# Fitting a nanobody to the charged face of a helix-turn-helix protein

A surface that mixes opposite charges with small hydrophobic patches poses an awkward chemical problem: a binder must cover the patches while compensating every polar group it takes out of water. The target here, an HTH cro/C1-type domain-containing protein from Erysipelotrichales, has such a surface. All structures and effects on binding below come from a prediction model, so they are informed guesses rather than measurements.

Target sequence: MYLQKNFNYLKKKNNLTYRDIRSFLKCGTETINIVSNGDQNNVRIEIVVKLAELLNVSLDELVKIDLENLEKNT

Starting nanobody: QVQLQESGGGLVQPGGSLRLSCAASGDISSFHIMGWYRQSPGKQRELVATIISNRVINHVYSVKGRFTISRENAKNAWYLQMNSLKPEDTGVYYCHAVNDNDVESWGQGTQVTVSS

Predicted starting complex, target first:
């Protein structure tokens, strides 16, 4: 599963801050810490859906595809 | 608290264009987030386009470059240009903002109907 890797990659690529993401998701820092550094299996599905929306990718791309590796090979 | 009012919705044929406007009752130059959502019948409200931290985040992905968000600070407004409209774009469109203090505001919604 690539949710955490893709989150950190896409956040940097899009120049988003943690505040930007918290404000968009309407969540606290604990939620963001779980996605960024914690156990990605503990992220609520509603957060994953909102992240896919914010980061402008499909759920399949966000979770199942190593987006940084894919971009390097194209 | 800032009040938001949408305008520009209506009935349009497939392939047509509409421009939605969101007018804010206050200064938008320091807003953290400005955006557009839509809600189609039987579906949850979804993000269409957004500007975050004065950066235009890519917003056309819901529509493959058919929709464009823009802002006009001097008029305290932001816009959604919708081109090549399809029946699937039918829904209620809401403008959305988060100010510098993370206070959220929503408009009342404007109906967009794309019908042959």
């Amino acid at each position: 599963m690539y949710l955490q890797k893709n989150f950190n990659y896409l956040k940097k690529k899009n120049n988003l801050t943690y505040r930007d993401i918290r404000s968009f998701l309407k969540c606290g820092t604990e939620t963001i810490n779980i996605v960024s550094n914690g156990d990605q299996n503990n992220v609520r599905i509603e957060i994953v859906v909102k992240l896919a929306e914010l980061l402008n990718v499909s759920l399949d791309e966000l979770v199942k595809i190593d987006l940084e590796n894919l971009e390097k090979n194209t | 608290q800032v009040q938001l009012q949408e305008s520009g919705g209506g009935l349009v044929q497939p392939g047509g264009s509409l421009r939605l406007s969101c007018a804010a009752s206050g200064d938008i130059s320091s807003f953290h987030i400005m955006g557009w959502y839509r809600q189609s019948p039987g579906k949850q409200r979804e993000l269409v386009a957004t500007i975050i931290s004065n950066r235009v985040i890519n917003h056309v992905y819901s529509v493959k470059g058919r929709f464009t968000i823009s802002r006009e600070n001097a008029k305290n407004a932001w816009y959604l240009q919708m081109n090549s409209l399809k029946p699937e774009d039918t829904g209620v469109y809401y403008c959305h903002a988060v100010n510098d203090n993370d206070v959220e505001s929503w408009g009342q919604g404007t109906q967009v109907t794309v019908s042959s």

Numbering is sequential along each chain, with no antibody scheme. Substitutions are always in the binder, and each design is built on and compared with the working design, the best so far.

At the outset, the binder's His32, Ile33, Ile52, Ser53, Asp100 and Asp102 gather around a target helix bearing Arg19, Asp20, Ser23 and Phe24. On the flanks, binder Arg55 pairs with target Asp20, and binder Glu104 with target Lys26.

## The central helix

With His32→Tyr + Ser53→His, predicted affinity falls sharply. Both original residues hydrogen-bond to target Asp20, and His32 also bonds to target Ser23. Larger rings may crowd this polar cluster, but the model cannot place the variant reliably, so its contacts are unknown.

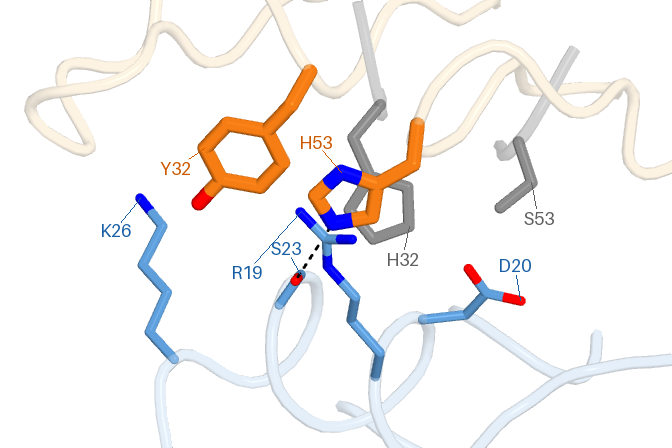
His32→Tyr + Ser53→His near target Arg19, Asp20 and Ser23, with old side chains gray, new ones orange and target residues blue. Dashes in these pictures mark polar contacts in a single prediction; a bond that most other predictions lack is treated as absent in the text.

Ile33→Val + Asp100→Glu + Asp102→Ser is predicted to be strongly deleterious. No dependable complex emerges. Trimming Ile33 could loosen its fit against target Ser23 and Phe24, while serine cannot reproduce Asp102's salt bridge to target Arg19. The starting sequence remains the working design.

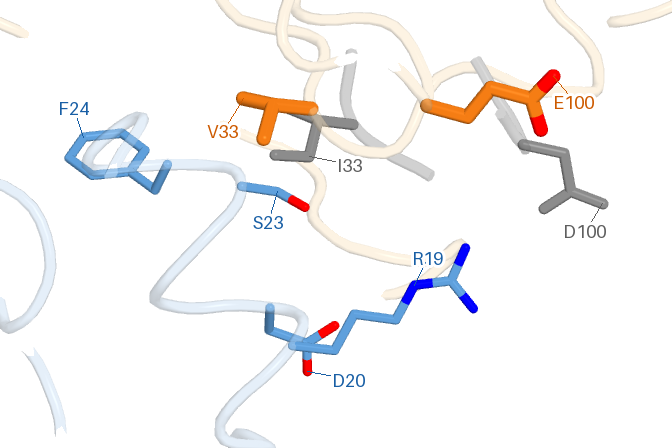
Ile33→Val + Asp100→Glu near target Arg19, Asp20, Ser23 and Phe24.

## The loops on either side

Met34→Val + Val56→Tyr + Asp102→Arg is predicted to boost binding, and becomes the working design. Position 34 makes no lasting contact either way. Val56 had none either, but tyrosine reaches target Asn14 and Leu16 and hydrogen-bonds to the Leu54 backbone, a natural job for a ring with a polar tip. Arg102 gives up the salt bridge to target Arg19 and bonds to the Cys27 backbone, despite lying near the like-charged Arg22. The credit cannot be divided among the three.

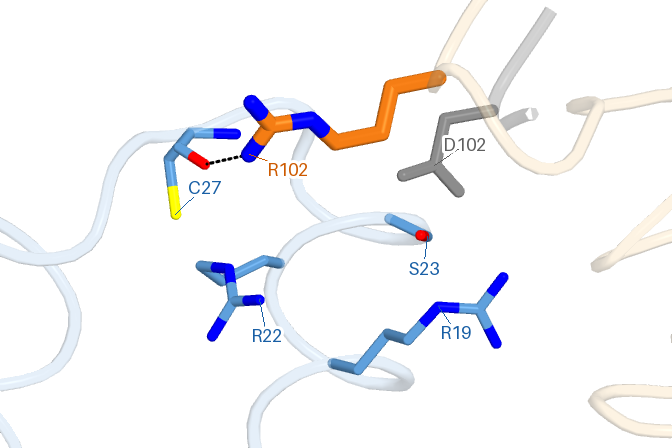
Asp102→Arg with target Arg19, Arg22, Ser23 and Cys27.

The modelled interaction gets much weaker with His32→Asn + Tyr56→Ala + Glu104→Arg. The binding position becomes uncertain, and there are three suspects: the rings at 32 and 56 both disappear, and a positive charge replaces the salt-bridge partner of target Lys26.

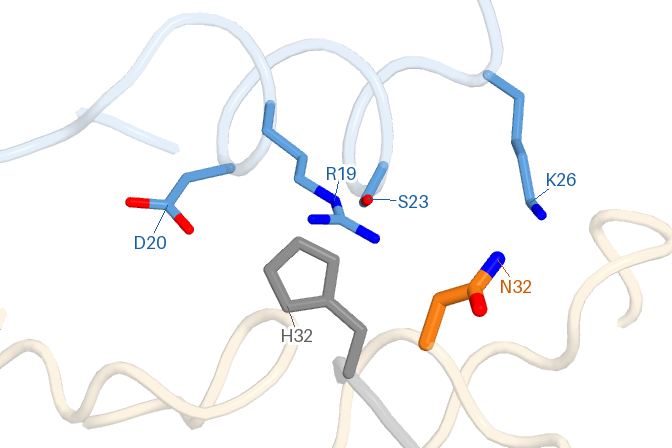
His32→Asn beside target Arg19, Asp20 and Ser23.

Tyr56→Thr + Arg102→Phe is inferior by the score. Threonine touches target Leu16 but loses Asn14 and the Leu54 backbone bond. Phenylalanine rests against target Arg22, yet has no side-chain donor for the Cys27 backbone. Relieving the charge repulsion apparently does not cover these losses.

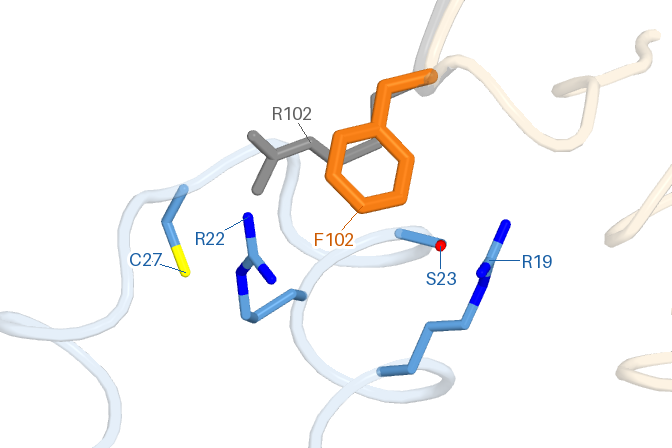
Arg102→Phe with target Arg22, Ser23 and Cys27.

## Around Asp20 and Leu54

Arg55→Lys + Tyr56→Arg + Glu104→Arg is predicted to diminish binding greatly. There is no trustworthy arrangement to inspect. Lysine keeps the charge but may not bridge target Asp20 and the Asn15 backbone as arginine does. The other substitutions remove the tyrosine ring and again set a positive charge against target Lys26.

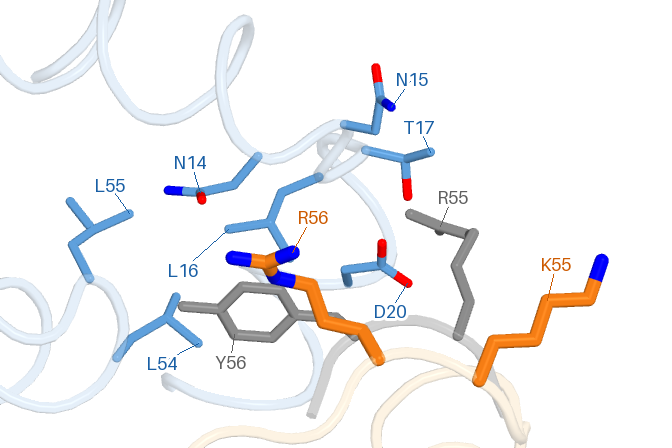
Tyr56→Arg + Arg55→Lys laid onto the earlier design's pose, near target Asn14, Asn15, Leu16, Asp20 and Leu54.

For Ser53→Asn + Asn58→Val + Val98→Ile, predicted affinity drops steeply. Ser53 had bonded to target Asp20, and Asn58 to target Asn56 and the backbone of Glu53 and Leu54, while Val98 only grazed target Ser23. Without a credible complex, the cause stays open.

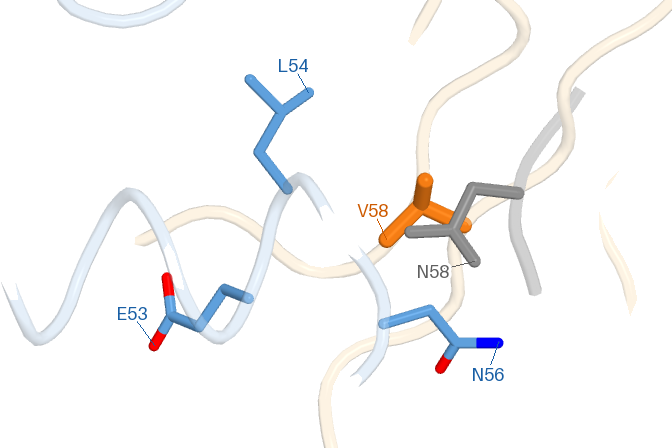
Asn58→Val near target Glu53, Leu54 and Asn56.

Ile52→His + Tyr56→His + Asp100→Ala is far inferior by the score. The model finds no convincing fit. Polar histidines may substitute poorly for isoleucine's packing and tyrosine's reach, and alanine cannot keep Asp100's salt bridge to target Arg19.

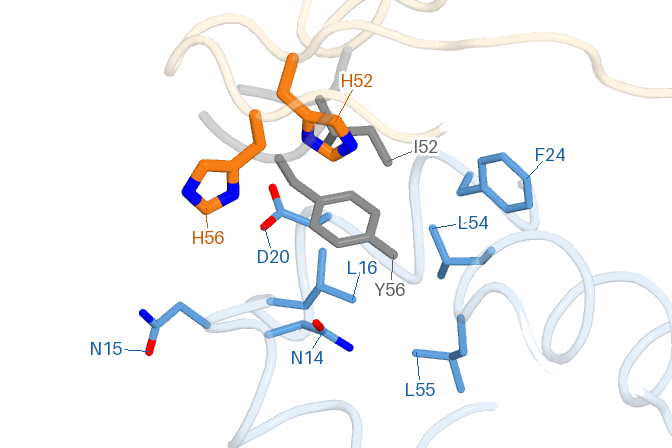
Tyr56→His + Ile52→His superposed on the earlier design's pose, near target Asn14, Leu16, Asp20, Phe24 and Leu54.

Tyr56→Val + Arg102→Asp, which restores two starting residues, weakens the modelled interaction. Asp102 forms salt bridges to both target Arg19 and Arg22, but the Cys27 bond is gone and Val56 touches only target Leu16. Attractive charge pairing is not enough here, and Val34 alone does not account for the earlier gain.

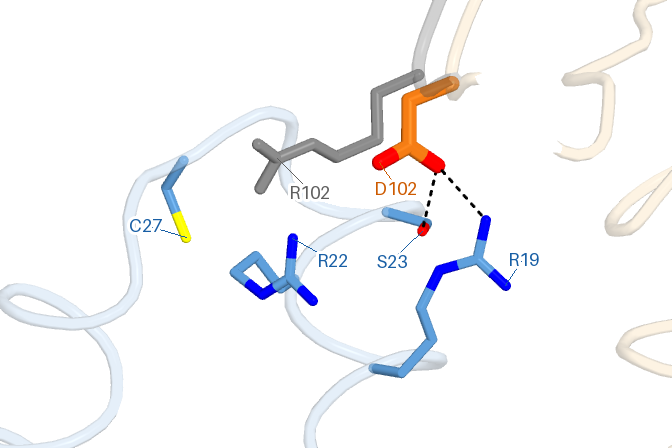
Arg102→Asp with target Arg19, Arg22, Ser23 and Cys27.

Asn58→Val + Val98→Met is predicted to be beneficial, and both substitutions join the working design. Val58 trades hydrogen bonds for packing against target Glu53 and Leu54, while the binder's Tyr56 and Ile57 pick up bonds to target Asn56. Methionine, longer and more flexible than valine, lies against target Ser23 and Lys26. Since Val58 is tolerated here, its earlier setback probably involved Ser53→Asn or Val98→Ile.

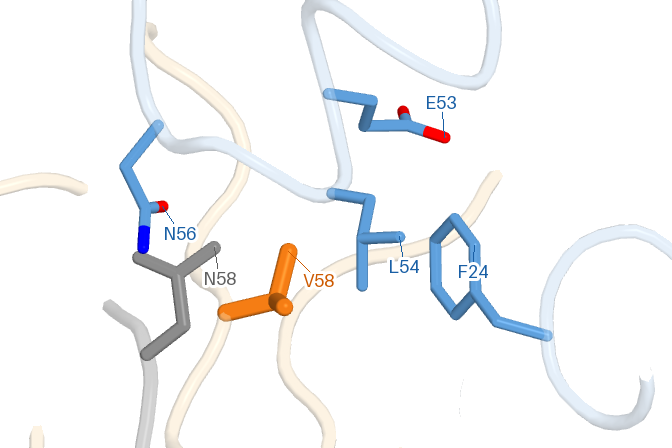
Asn58→Val with target Phe24, Glu53, Leu54 and Asn56.

Predicted affinity plunges with Tyr56→Val + Val58→Asn + Arg102→Asp. These reversions leave no well-defined complex. They withdraw two side chains that cover target Leu54, along with the donor to the Cys27 backbone, and keeping Met98 does not compensate.

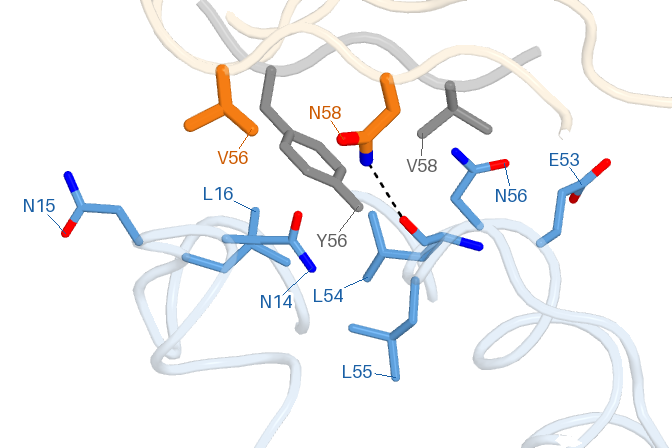
Tyr56→Val + Val58→Asn near target Asn14, Leu16, Glu53, Leu54 and Asn56.

His32→Asn + Val58→Asn + Arg102→Asp also makes the modelled interaction much weaker. Tyr56 stays, yet the placement is again unreliable. Asparagine may not match the way His32 both packs against and bonds to target Arg19 and Asp20, though the two reversions could matter as much.

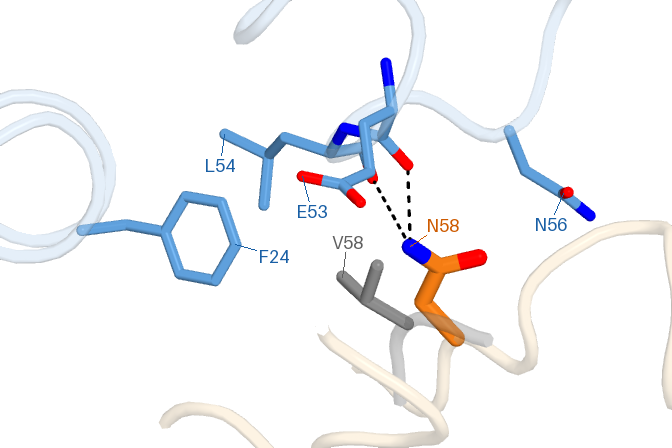
Val58→Asn near target Phe24, Glu53, Leu54 and Asn56.

## Lys26 and the nonpolar contacts

Ile57→Leu + His96→Trp + Asn101→Asp is superior by the score and becomes the working design. His96 had no stable contact, whereas tryptophan's broad ring lies against target Lys26, whose long hydrocarbon stem suits an aromatic partner. The binder's framework joins in, with Tyr37 bonding to target Lys26 and Lys64 to target Asn56. Position 57 loses its backbone bond, and Asp101 makes no persistent contact. Trp96 is the likeliest contributor, though it is not tested alone.

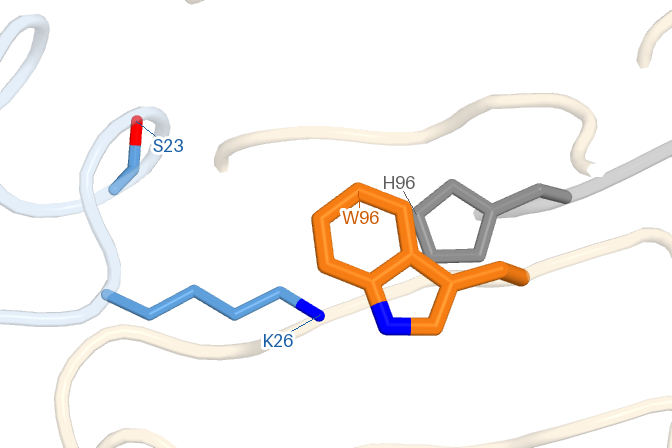
His96→Trp with target Ser23 and Lys26.

Ile52→Met + Trp96→Tyr is predicted to diminish binding. Methionine keeps isoleucine's contacts with target Asp20 and Phe24, but the smaller ring at 96 only brushes target Lys26, and binder Tyr37 loses its bond there. That suggests ring size matters, although the binder's His32 and Arg55 also each lose a bond elsewhere.

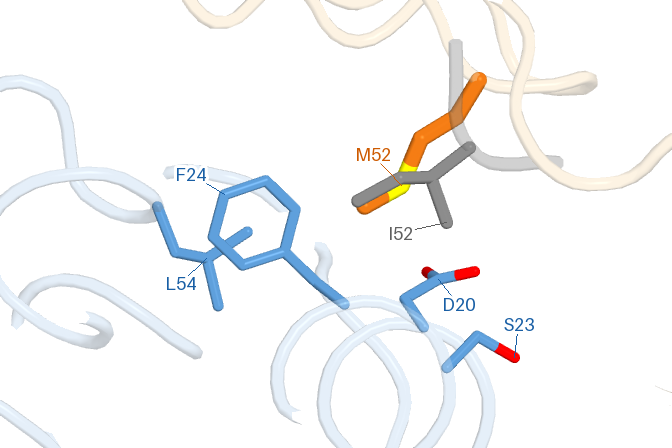
Ile52→Met with target Asp20, Ser23 and Phe24.

With Ile33→Thr + Tyr56→Met + Arg102→Glu, predicted affinity falls. Threonine gains a hydrogen bond to target Ser23 but lets go of Phe24. Methionine retains target Asn14 and Leu16 but loses Leu54, and glutamate exchanges the Cys27 bond for a salt bridge to target Arg22. The new polar pairings seem not to repay what is lost.

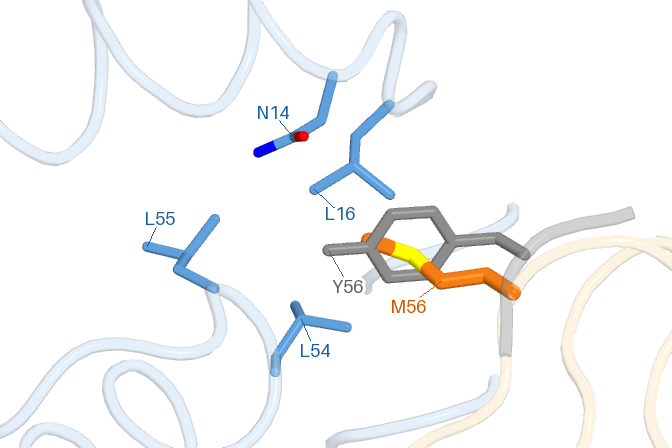
Tyr56→Met with target Asn14, Leu16 and Leu54.

Ile52→Leu + Tyr56→Lys is predicted to be severely deleterious. The model cannot settle on a complex. Leucine's different branching may fit target Asp20 and Phe24 less well, while lysine brings a charge where the ring covered target Leu16 and Leu54.

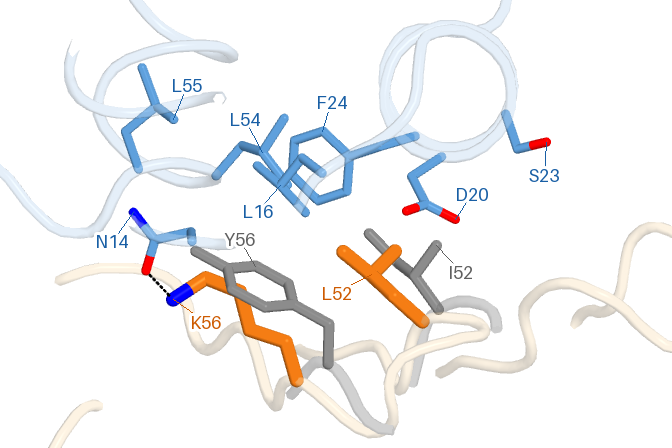
Tyr56→Lys + Ile52→Leu near target Leu16, Asp20, Phe24 and Leu54.

## The whole interface

The best design overall carries Met34→Val + Val56→Tyr + Ile57→Leu + Asn58→Val + His96→Trp + Val98→Met + Asn101→Asp + Asp102→Arg. It is far superior to the start by the score, and its interface is predicted with confidence.

Final nanobody: QVQLQESGGGLVQPGGSLRLSCAASGDISSFHIVGWYRQSPGKQRELVATIISNRYLVHVYSVKGRFTISRENAKNAWYLQMNSLKPEDTGVYYCWAMNDDRVESWGQGTQVTVSS

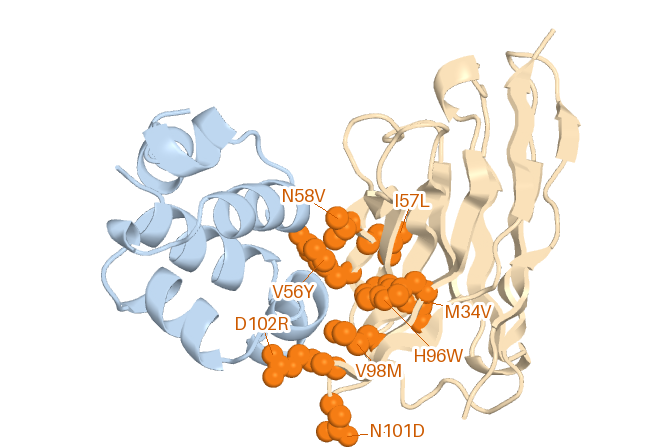
The final complex, with the target pale blue, the binder pale orange and side chains that differ from the start as orange spheres.

The predictions favor a conserved polar center: binder His32, Arg55 and Asp100 serving target Arg19 and Asp20. Beside it, they favor branched hydrophobic residues at 33, 52 and 58 over target Phe24 and Leu54, and tyrosine at 56 to span Asn14, Leu16 and Leu54 while bonding to the backbone. Target Lys26 appears best met by tryptophan at 96 and methionine at 98, with Tyr37 and an acid at 104 as polar partners. At 102, they favor arginine reaching the target's Cys27 backbone.

They disfavor designs that replace His32 or Tyr56, shrink the ring at 96, put a positive charge at 104, or give up Arg102 for an obvious salt bridge. Because every substitution came with others, these preferences are firmer for combinations than for any single residue.